# Mutational analysis of a nanobody designed against a Sphingomonas GDSL-type esterase/lipase family protein

Target, a GDSL-type esterase/lipase family protein from Sphingomonas (possibly one domain of it): MRQAIAAAQIRLIEARGKKAARPDVVFLGDSITEFWLEADPWMFWPRRRNLGVSGSTTADMLIRFERDVVPLQPKILHVMGGTNDLWYGAPGPEASDSIANLVRIAERSKQLGISLILAAPPPISATAESLFASPHLYPVLVEALQRYGAAHDLVYVDYGDSLRDEHGGLRPRYTTDGVHLTRAGYHAMRQQTKQALRQLGA

Starting nanobody, numbered sequentially along the chain: QVQLVETGGGLVQPGGSLKLSCAASGSTIGILPWGWYRQAPGKQRELVATMNFFGDTNSEDSVKGRFTISRDNAKNTVYLQMNSLKPEDTAVYYCNAEQRFPRVVEYWGQGTQVTVSS

Folding the sequences together gives this model.
């Protein structure tokens, strides 16, 4: 019963998003954003469009921002990325190319009158770190995003605040593969997301 | 990198049951979405049942109520329980897994024959 209701709600939410010429909120990201729709479909209702795409680096996200986000003219953009960059080896010294891509999205959003929520992605669990090429750059990325957000008066969210264990990694109860979240993980993020949206009038 | 091997096919009479297995080897990242597909002679391969990242399942209308997908994460194995089999269920059955991190890669098994006949 519950699974069938959730699936029907997802289809209804997706149909409403396609009908809306201008969504109130767009979520741009990778697989962590993409799976959020199935995990917590009411987060995307009403008039909130999920543009998460598995495998997207921050460079891919910048391309998709111009191609897919700009034509929709949303009031608010939630942007969260960098996990795939860390997997492949974040380009540039100290993840600088990854950070620059996210900063470019933020600059373009400001130029276009789109309010931005800048979000640090969830941490990687200790057991998954060895699979990543540059896991040590995760705190560098987070710190750079926090500093950029503060310097530009952006709404900044560190979802790790709700998800990390005492060692800074993703809590086991919030993941099964050390990277992607359980439903409990997305539910733990919920209040931070709602608060960020309220700060921007949503 | 991931290899999928289907087992459990065979010849069965109408009304009978079979349980297919699909064992995965070589995976080191997580939970994969799973699918069971079938291809009858002269027809296109068609989706039969799916399981998403969160364990939610769905079956196509033609098999709903008769076929159930399930998994055993400890064994890296997904199953298709097929009940009330009909001659029109005769096909080669394939399992599929979709790795979505770091990039999208589909893995397919080589298939197992199911024949429903008197």

All structures and outcomes described here are model predictions rather than experimental results.

## 1. Position 29

The binder is altered in CDR1 by I to R at position 29, and its predicted grip on the target stays about the same. I29 rests against target W87 and L131. The arginine keeps L131 and gives up W87, but reaches target D177 and hydrogen-bonds to its backbone. The polar gain may offset the hydrophobic loss. The starting design remains the parent sequence.

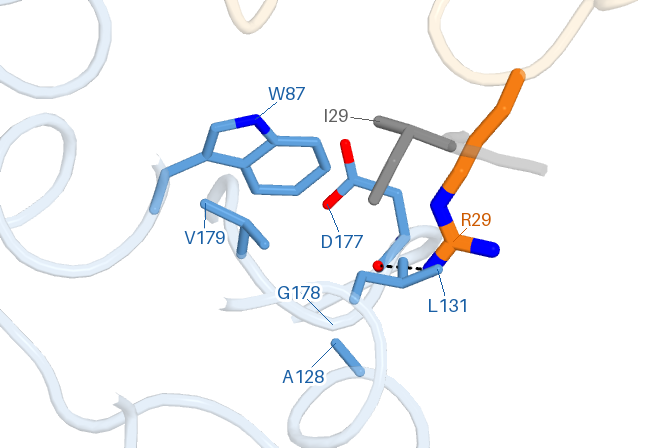
I to R at position 29 near target W87, L131 and D177, with the old side chain gray, the new one orange and target residues blue. Here and below, any dashes link polar atoms that lie close in one sampled model; some don't hold up in repeat predictions, and the text doesn't count them.

## 2. Positions 56 and 102

The result of D to Y at position 56 (CDR2) with P to Q at position 102 (CDR3) is poorer predicted binding. In the parent sequence, D56 touches target Q3 and forms a salt bridge with target R183, while P102 lies against target W87 and Y88. The variant cannot be placed with confidence. Losing either the charge pair or a rigid ring suited to aromatic neighbors could be responsible, and both mutations are dropped.

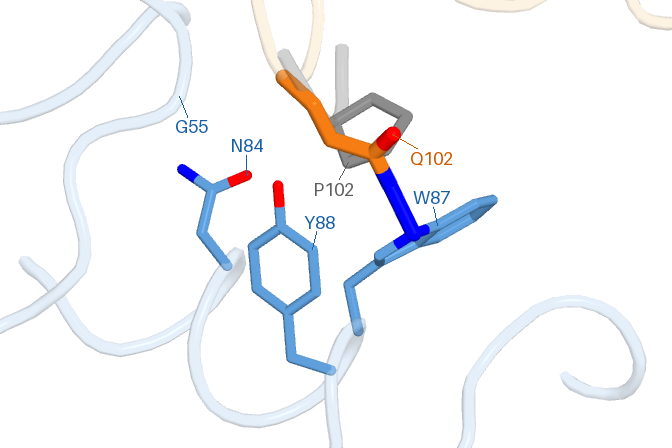
P to Q at position 102, with target W87 and Y88.

## 3. Position 100

In the variant with R to H at position 100, in CDR3, predicted recognition of the target is better. R100 forms a salt bridge with target E34 and contacts target F35 and S54. Histidine gives up the bridge, keeps the other contacts and adds a hydrogen bond to S54. Elsewhere, binder I29 meets target V179, the binder's G30 backbone hydrogen-bonds to target D177, and binder N52 does so to target E38. The compact ring may let neighboring loops settle closer. This design becomes the parent sequence.

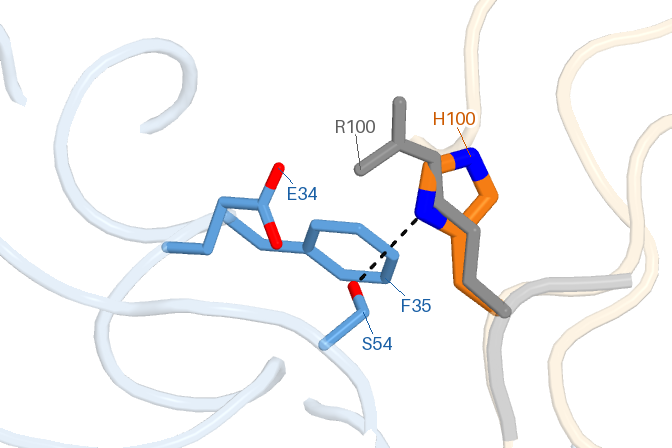
R to H at position 100, with target E34, F35 and S54.

## 4. Position 100

Computationally, the binder carrying H to Q at position 100 binds far less favorably than the parent sequence. Glutamine still touches target F35 but loses target S54, including the hydrogen bond. Polarity alone appears insufficient: the rigid histidine ring probably presents its bonding group better than a flexible amide does. H100 is retained.

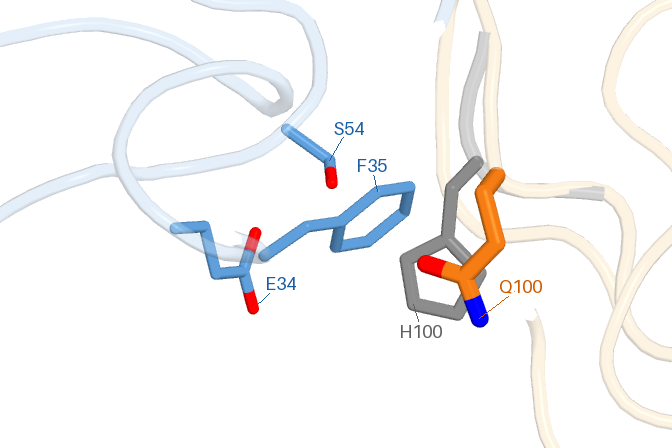
H to Q at position 100, with target E34, F35 and S54.

## 5. Positions 29 and 100

For I to V at position 29 with H to K at position 100, predicted binding is weakened relative to the parent sequence. The shorter valine loses target L131 and V179. Lysine stays against target F35 and S54, exchanging the S54 hydrogen bond for a salt bridge with target E34. The hydrogen bonds from binder G30 and N52 disappear, while binder T57 gains one to target Q3. Blame cannot be divided, but the restored bridge does not rescue the pair, and neither mutation is kept.

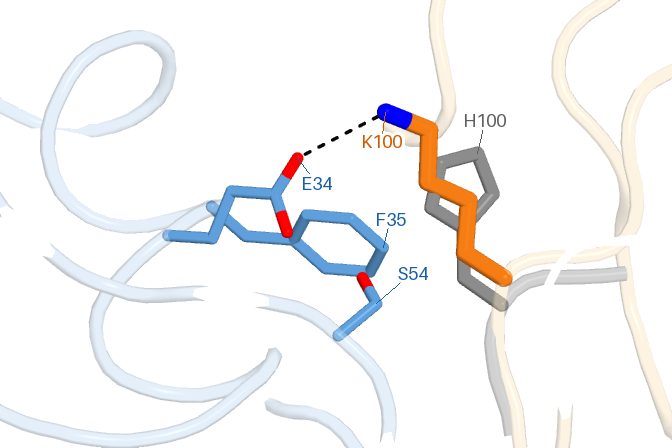
H to K at position 100, with target E34, F35 and S54.

## 6. Position 54

The binder is altered in CDR2 by F to W at position 54, and its predicted grip is greatly loosened. F54 occupies a site lined by target F35, E38, A39, T182, R183 and Y186. With tryptophan, no reliable binding arrangement emerges, which suggests that the larger ring system does not fit. F54 stays.

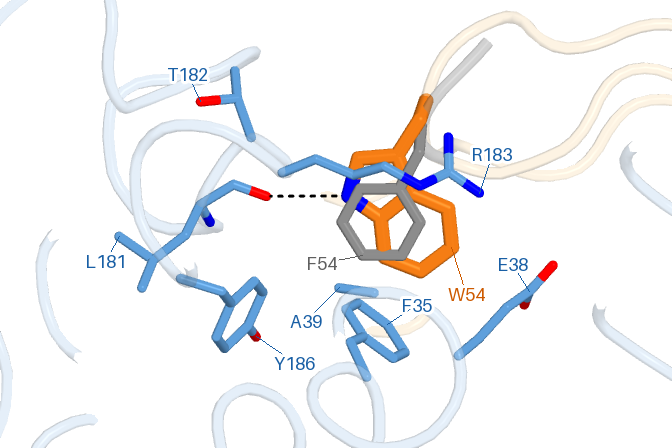
F to W at position 54, with target F35, E38, A39, R183 and Y186.

## 7. Positions 32 and 58

The result of L to R at position 32 (CDR1) with N to K at position 58 (CDR2) is improved predicted binding. Neither original residue holds a lasting contact with the target, nor does K58. R32, however, forms salt bridges with target E34 and E38 and lies against target F35, and binder I29 gains target D177. A long, positive side chain suits this acidic helical surface and is a plausible source of the gain, although neither mutation is tested alone. Both enter the parent sequence.

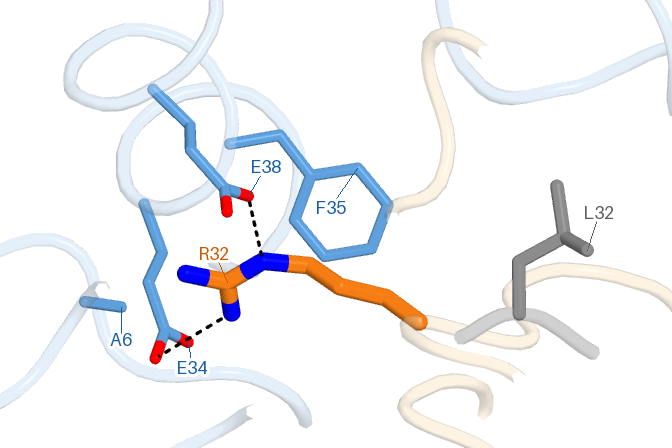
L to R at position 32, with target E34, F35 and E38.

## 8. Positions 53 and 98

In the variant with F to Q at position 53 (CDR2) and E to P at position 98 (CDR3), predicted recognition is much poorer. F53 ordinarily contacts target F35, D177 and H180, whereas E98 has no persistent partner on the target. The variant's placement is too uncertain to interpret. Glutamine removes an aromatic face and proline may distort CDR3, so either could be the cause. Both are discarded.

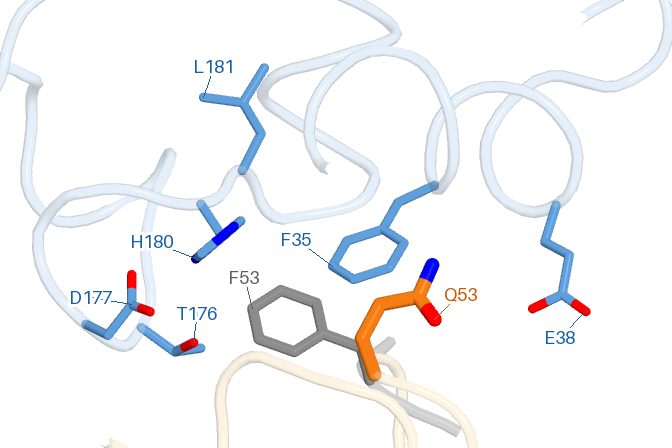
F to Q at position 53, with target F35, D177 and H180.

## 9. Position 28

Computationally, the binder carrying T to L at position 28, in CDR1, binds more favorably than the parent sequence. T28 makes no stable target contact, and leucine only grazes target D177. The neighboring binder I29 shifts from D177 to target W87, a better chemical match for a hydrophobic side chain. The benefit may therefore be indirect, as the contacts of L28 explain little. The mutation is carried forward.

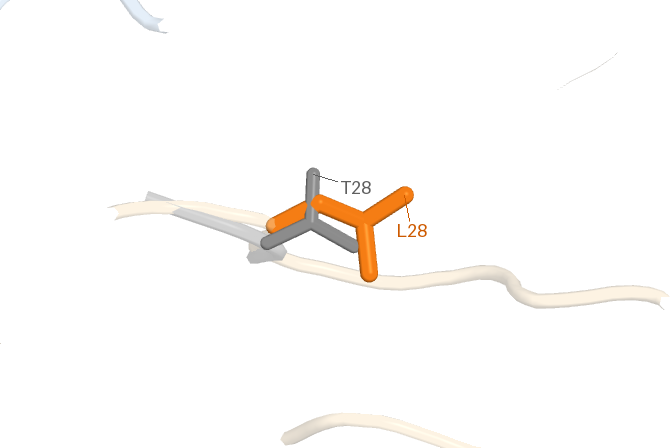
T to L at position 28, with no target residue close enough to be drawn.

## 10. Positions 30 and 54

For G to S at position 30 (CDR1) with F to Y at position 54, predicted binding is greatly weakened. Serine loses the backbone hydrogen bond to target D177 and merely brushes D177 and H180. Tyrosine keeps most phenylalanine contacts and hydrogen-bonds to the backbone of target L181, but loses target Y186. Binder R32 abandons target E34 and E38 for D177, binder F53 loses D177, and binder I29 gains target L131. Either small addition could drive this rearrangement, and the parent sequence is unchanged.

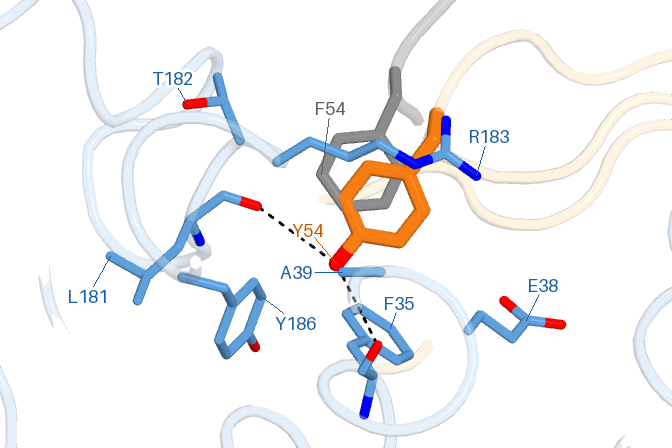
F to Y at position 54, with target F35, L181, R183 and Y186.

## 11. Position 106

The binder is altered in CDR3 by E to D at position 106, and its predicted grip is loosened. Neither side chain engages the target steadily, so the contacts do not explain the loss. An effect on loop shape is possible. E106 is retained.

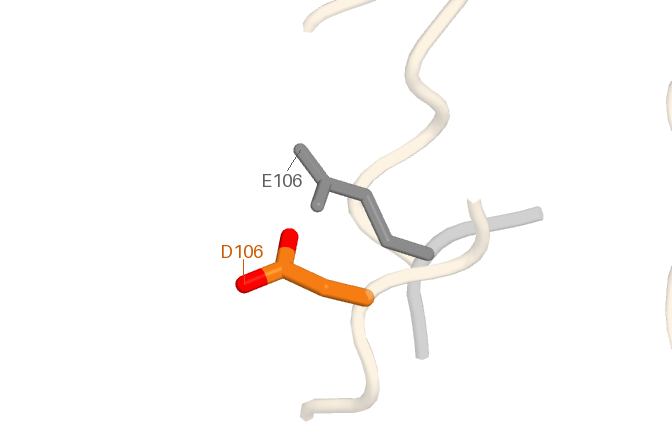
E to D at position 106, with no target residue near enough to be drawn.

## 12. Positions 53 and 104

The result of F to I at position 53 with V to L at position 104 (CDR3) is much poorer predicted binding. Isoleucine keeps target F35 but no longer reaches target D177 or H180, and leucine loses the faint contact of V104 with target S54. Binder I29 picks up target L131 and D177. A branched aliphatic side chain seems unable to span the surface that F53 covers, though position 104 may also contribute. Neither mutation is kept.

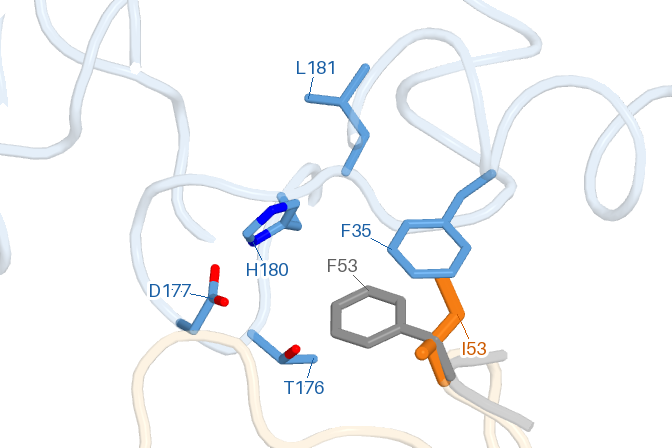
F to I at position 53, with target F35, D177 and H180.

## 13. Positions 32 and 103

In the variant with R to F at position 32 and R to G at position 103 (CDR3), predicted recognition is far poorer. F32 touches target F35 but cannot form salt bridges with target E34 and E38. R103 only skims target Y88; glycine skims both Y88 and G55. Binder P102 gains a backbone hydrogen bond with target G55 and binder I29 gains target L131, while binder F53 loses F35. The missing charge pairs are a likely cause, but added flexibility at position 103 cannot be excluded. The parent sequence stands.

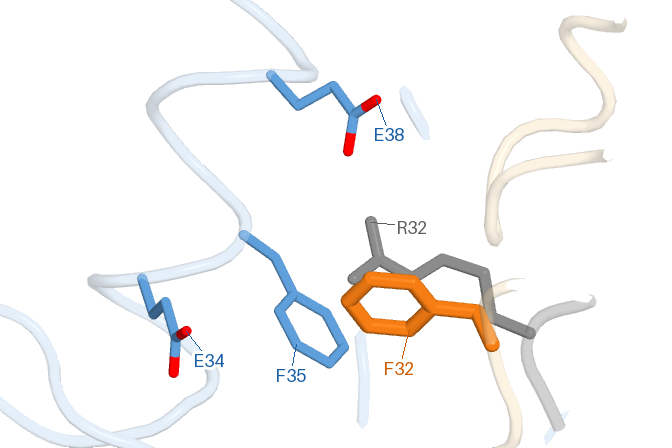
R to F at position 32, with target E34, F35 and E38.

## 14. Position 32

Computationally, the binder carrying R to K at position 32 binds comparably to the parent sequence. Lysine keeps target F35 and the salt bridge with target E38, but loses target E34. Binder D56 also comes close to the like-charged E38. The tolerance suggests that a positive charge reaching E38 matters more than bridging both glutamates. With no clear gain, R32 stays.

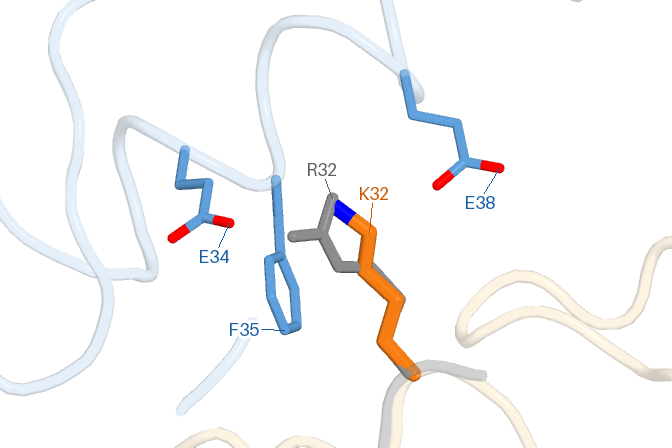
R to K at position 32, with target E34, F35 and E38.

## 15. Positions 54 and 101

For F to L at position 54 with F to L at position 101 (CDR3), predicted binding is greatly weakened. L54 keeps target E38, A39 and R183 but loses F35, T182 and Y186. L101 keeps target W87, F132, V179 and H180 but loses T83 and N84. Binder I29 gains target L131 and D177. Leucine preserves hydrophobicity yet appears to underfill both sites, and the pair is rejected.

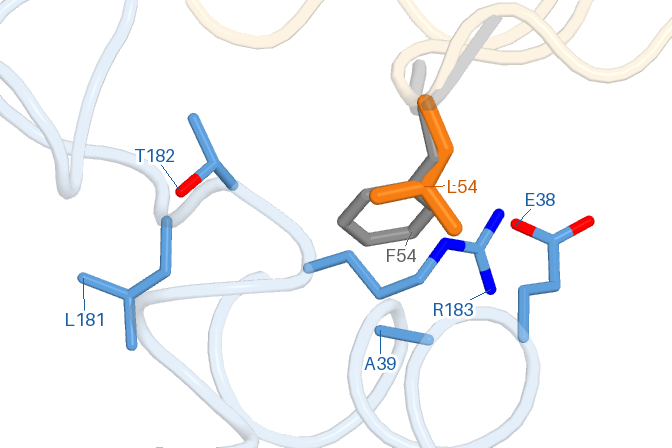
F to L at position 54, with the old binder laid onto the new pose and target E38, A39, T182 and R183 drawn.

## 16. Position 101

The binder is altered by F to L at position 101 alone, and its predicted grip is loosened. Leucine retains target W87, V179 and H180 but loses T83, N84 and F132, while binder I29 moves from W87 to target L131 and D177. The full ring seems necessary to fill this partly aromatic site. The loss is smaller than in the preceding design, implying that leucine at position 54 adds its own cost. F101 is retained.

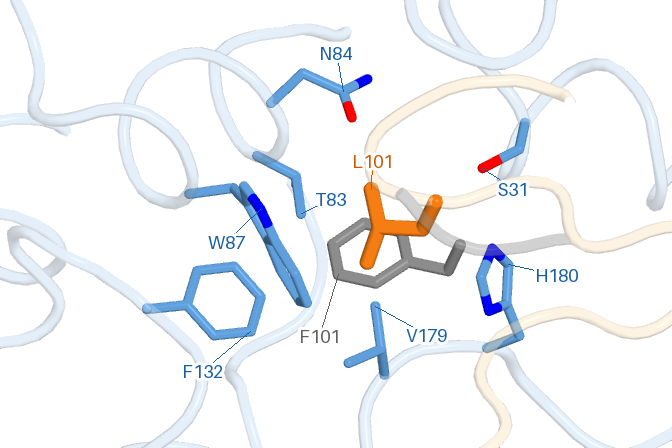
F to L at position 101, with target T83, N84, W87, F132, V179 and H180.

## 17. Position 30

The result of G to K at position 30 is much poorer predicted binding. The backbone hydrogen bond to target D177 disappears, and lysine finds no lasting partner. Binder I29 loses target V179, and binder R32 loses target F35 and its bridge to E34. Binder I29 and I31 now touch D177, and binder E98 hydrogen-bonds to the backbone of target Q3, without making up the loss. Glycine probably permits a close approach or backbone shape that a side chain disrupts, and it stays.

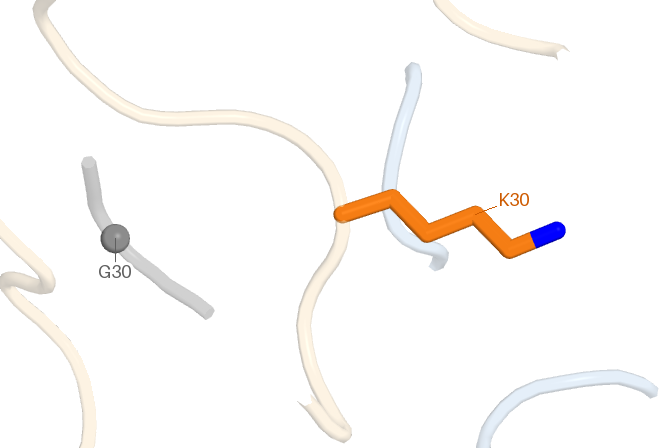
G to K at position 30, with the old binder laid onto the new pose and no target residue close enough to be drawn.

## 18. Positions 33 and 103

In the variant with P to L at position 33 (CDR1) and R to K at position 103, predicted recognition is better. P33 has no stable target contact, whereas leucine reaches A4 in the target's N-terminal loop. K103, like arginine, only brushes target Y88. The added hydrophobic contact or a freer backbone could explain the gain, but the mutations are not separated. Both are carried forward.

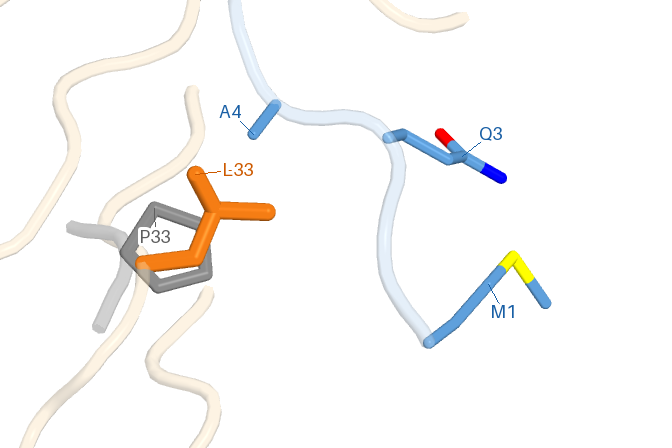
P to L at position 33, with target M1, Q3 and A4.

## Final design and requirements of the target

The best design overall has the sequence: QVQLVETGGGLVQPGGSLKLSCAASGSLIGIRLWGWYRQAPGKQRELVATMNFFGDTKSEDSVKGRFTISRDNAKNTVYLQMNSLKPEDTAVYYCNAEQHFPKVVEYWGQGTQVTVSS

It carries T to L at position 28, L to R at position 32, P to L at position 33, N to K at position 58, R to H at position 100 and R to K at position 103. It is predicted to bind far better than the starting nanobody, with a confidently modelled interface.

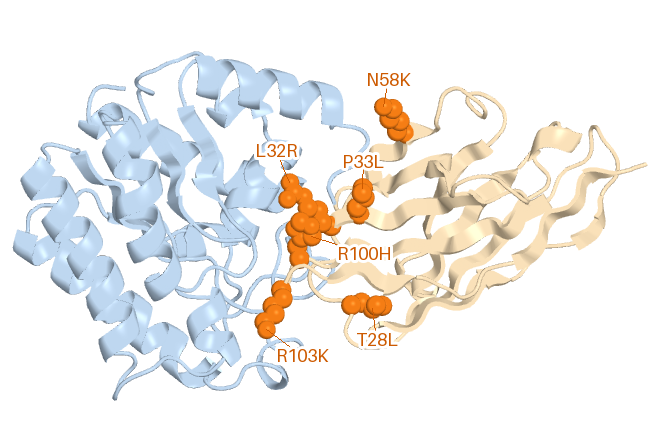
The final complex, with the target pale blue, the binder pale orange and side chains that differ from the start as orange spheres.

The predictions favor an interface built on phenylalanines. Binder F54 fills the site between target F35, R183 and Y186, binder F101 sits among target W87, F132, V179 and H180, and binder F53 spans target F35, D177 and H180. Around them, the predictions favor histidine at position 100 to hydrogen-bond with target S54, arginine or lysine at position 32 to pair with target E38, and glycine at position 30 to bring the backbone to target D177.

At the periphery, binder I29 and P102 cover target W87, binder D56 pairs with target R183, and binder L33 and framework L47 meet target A4 and Q3. Position 29 also tolerates arginine. Leucine at position 28 and glutamate at position 106 are favored despite little or no direct contact.

The predictions disfavor enlarging or shrinking F54, shrinking F101, placing glutamine at position 100 and placing lysine at position 30. On the weaker evidence of paired mutations, they also disfavor removing the ring at position 53 or the charge at position 32. A new salt bridge or hydrogen bond is not in itself a predicted gain when established contacts are lost alongside it.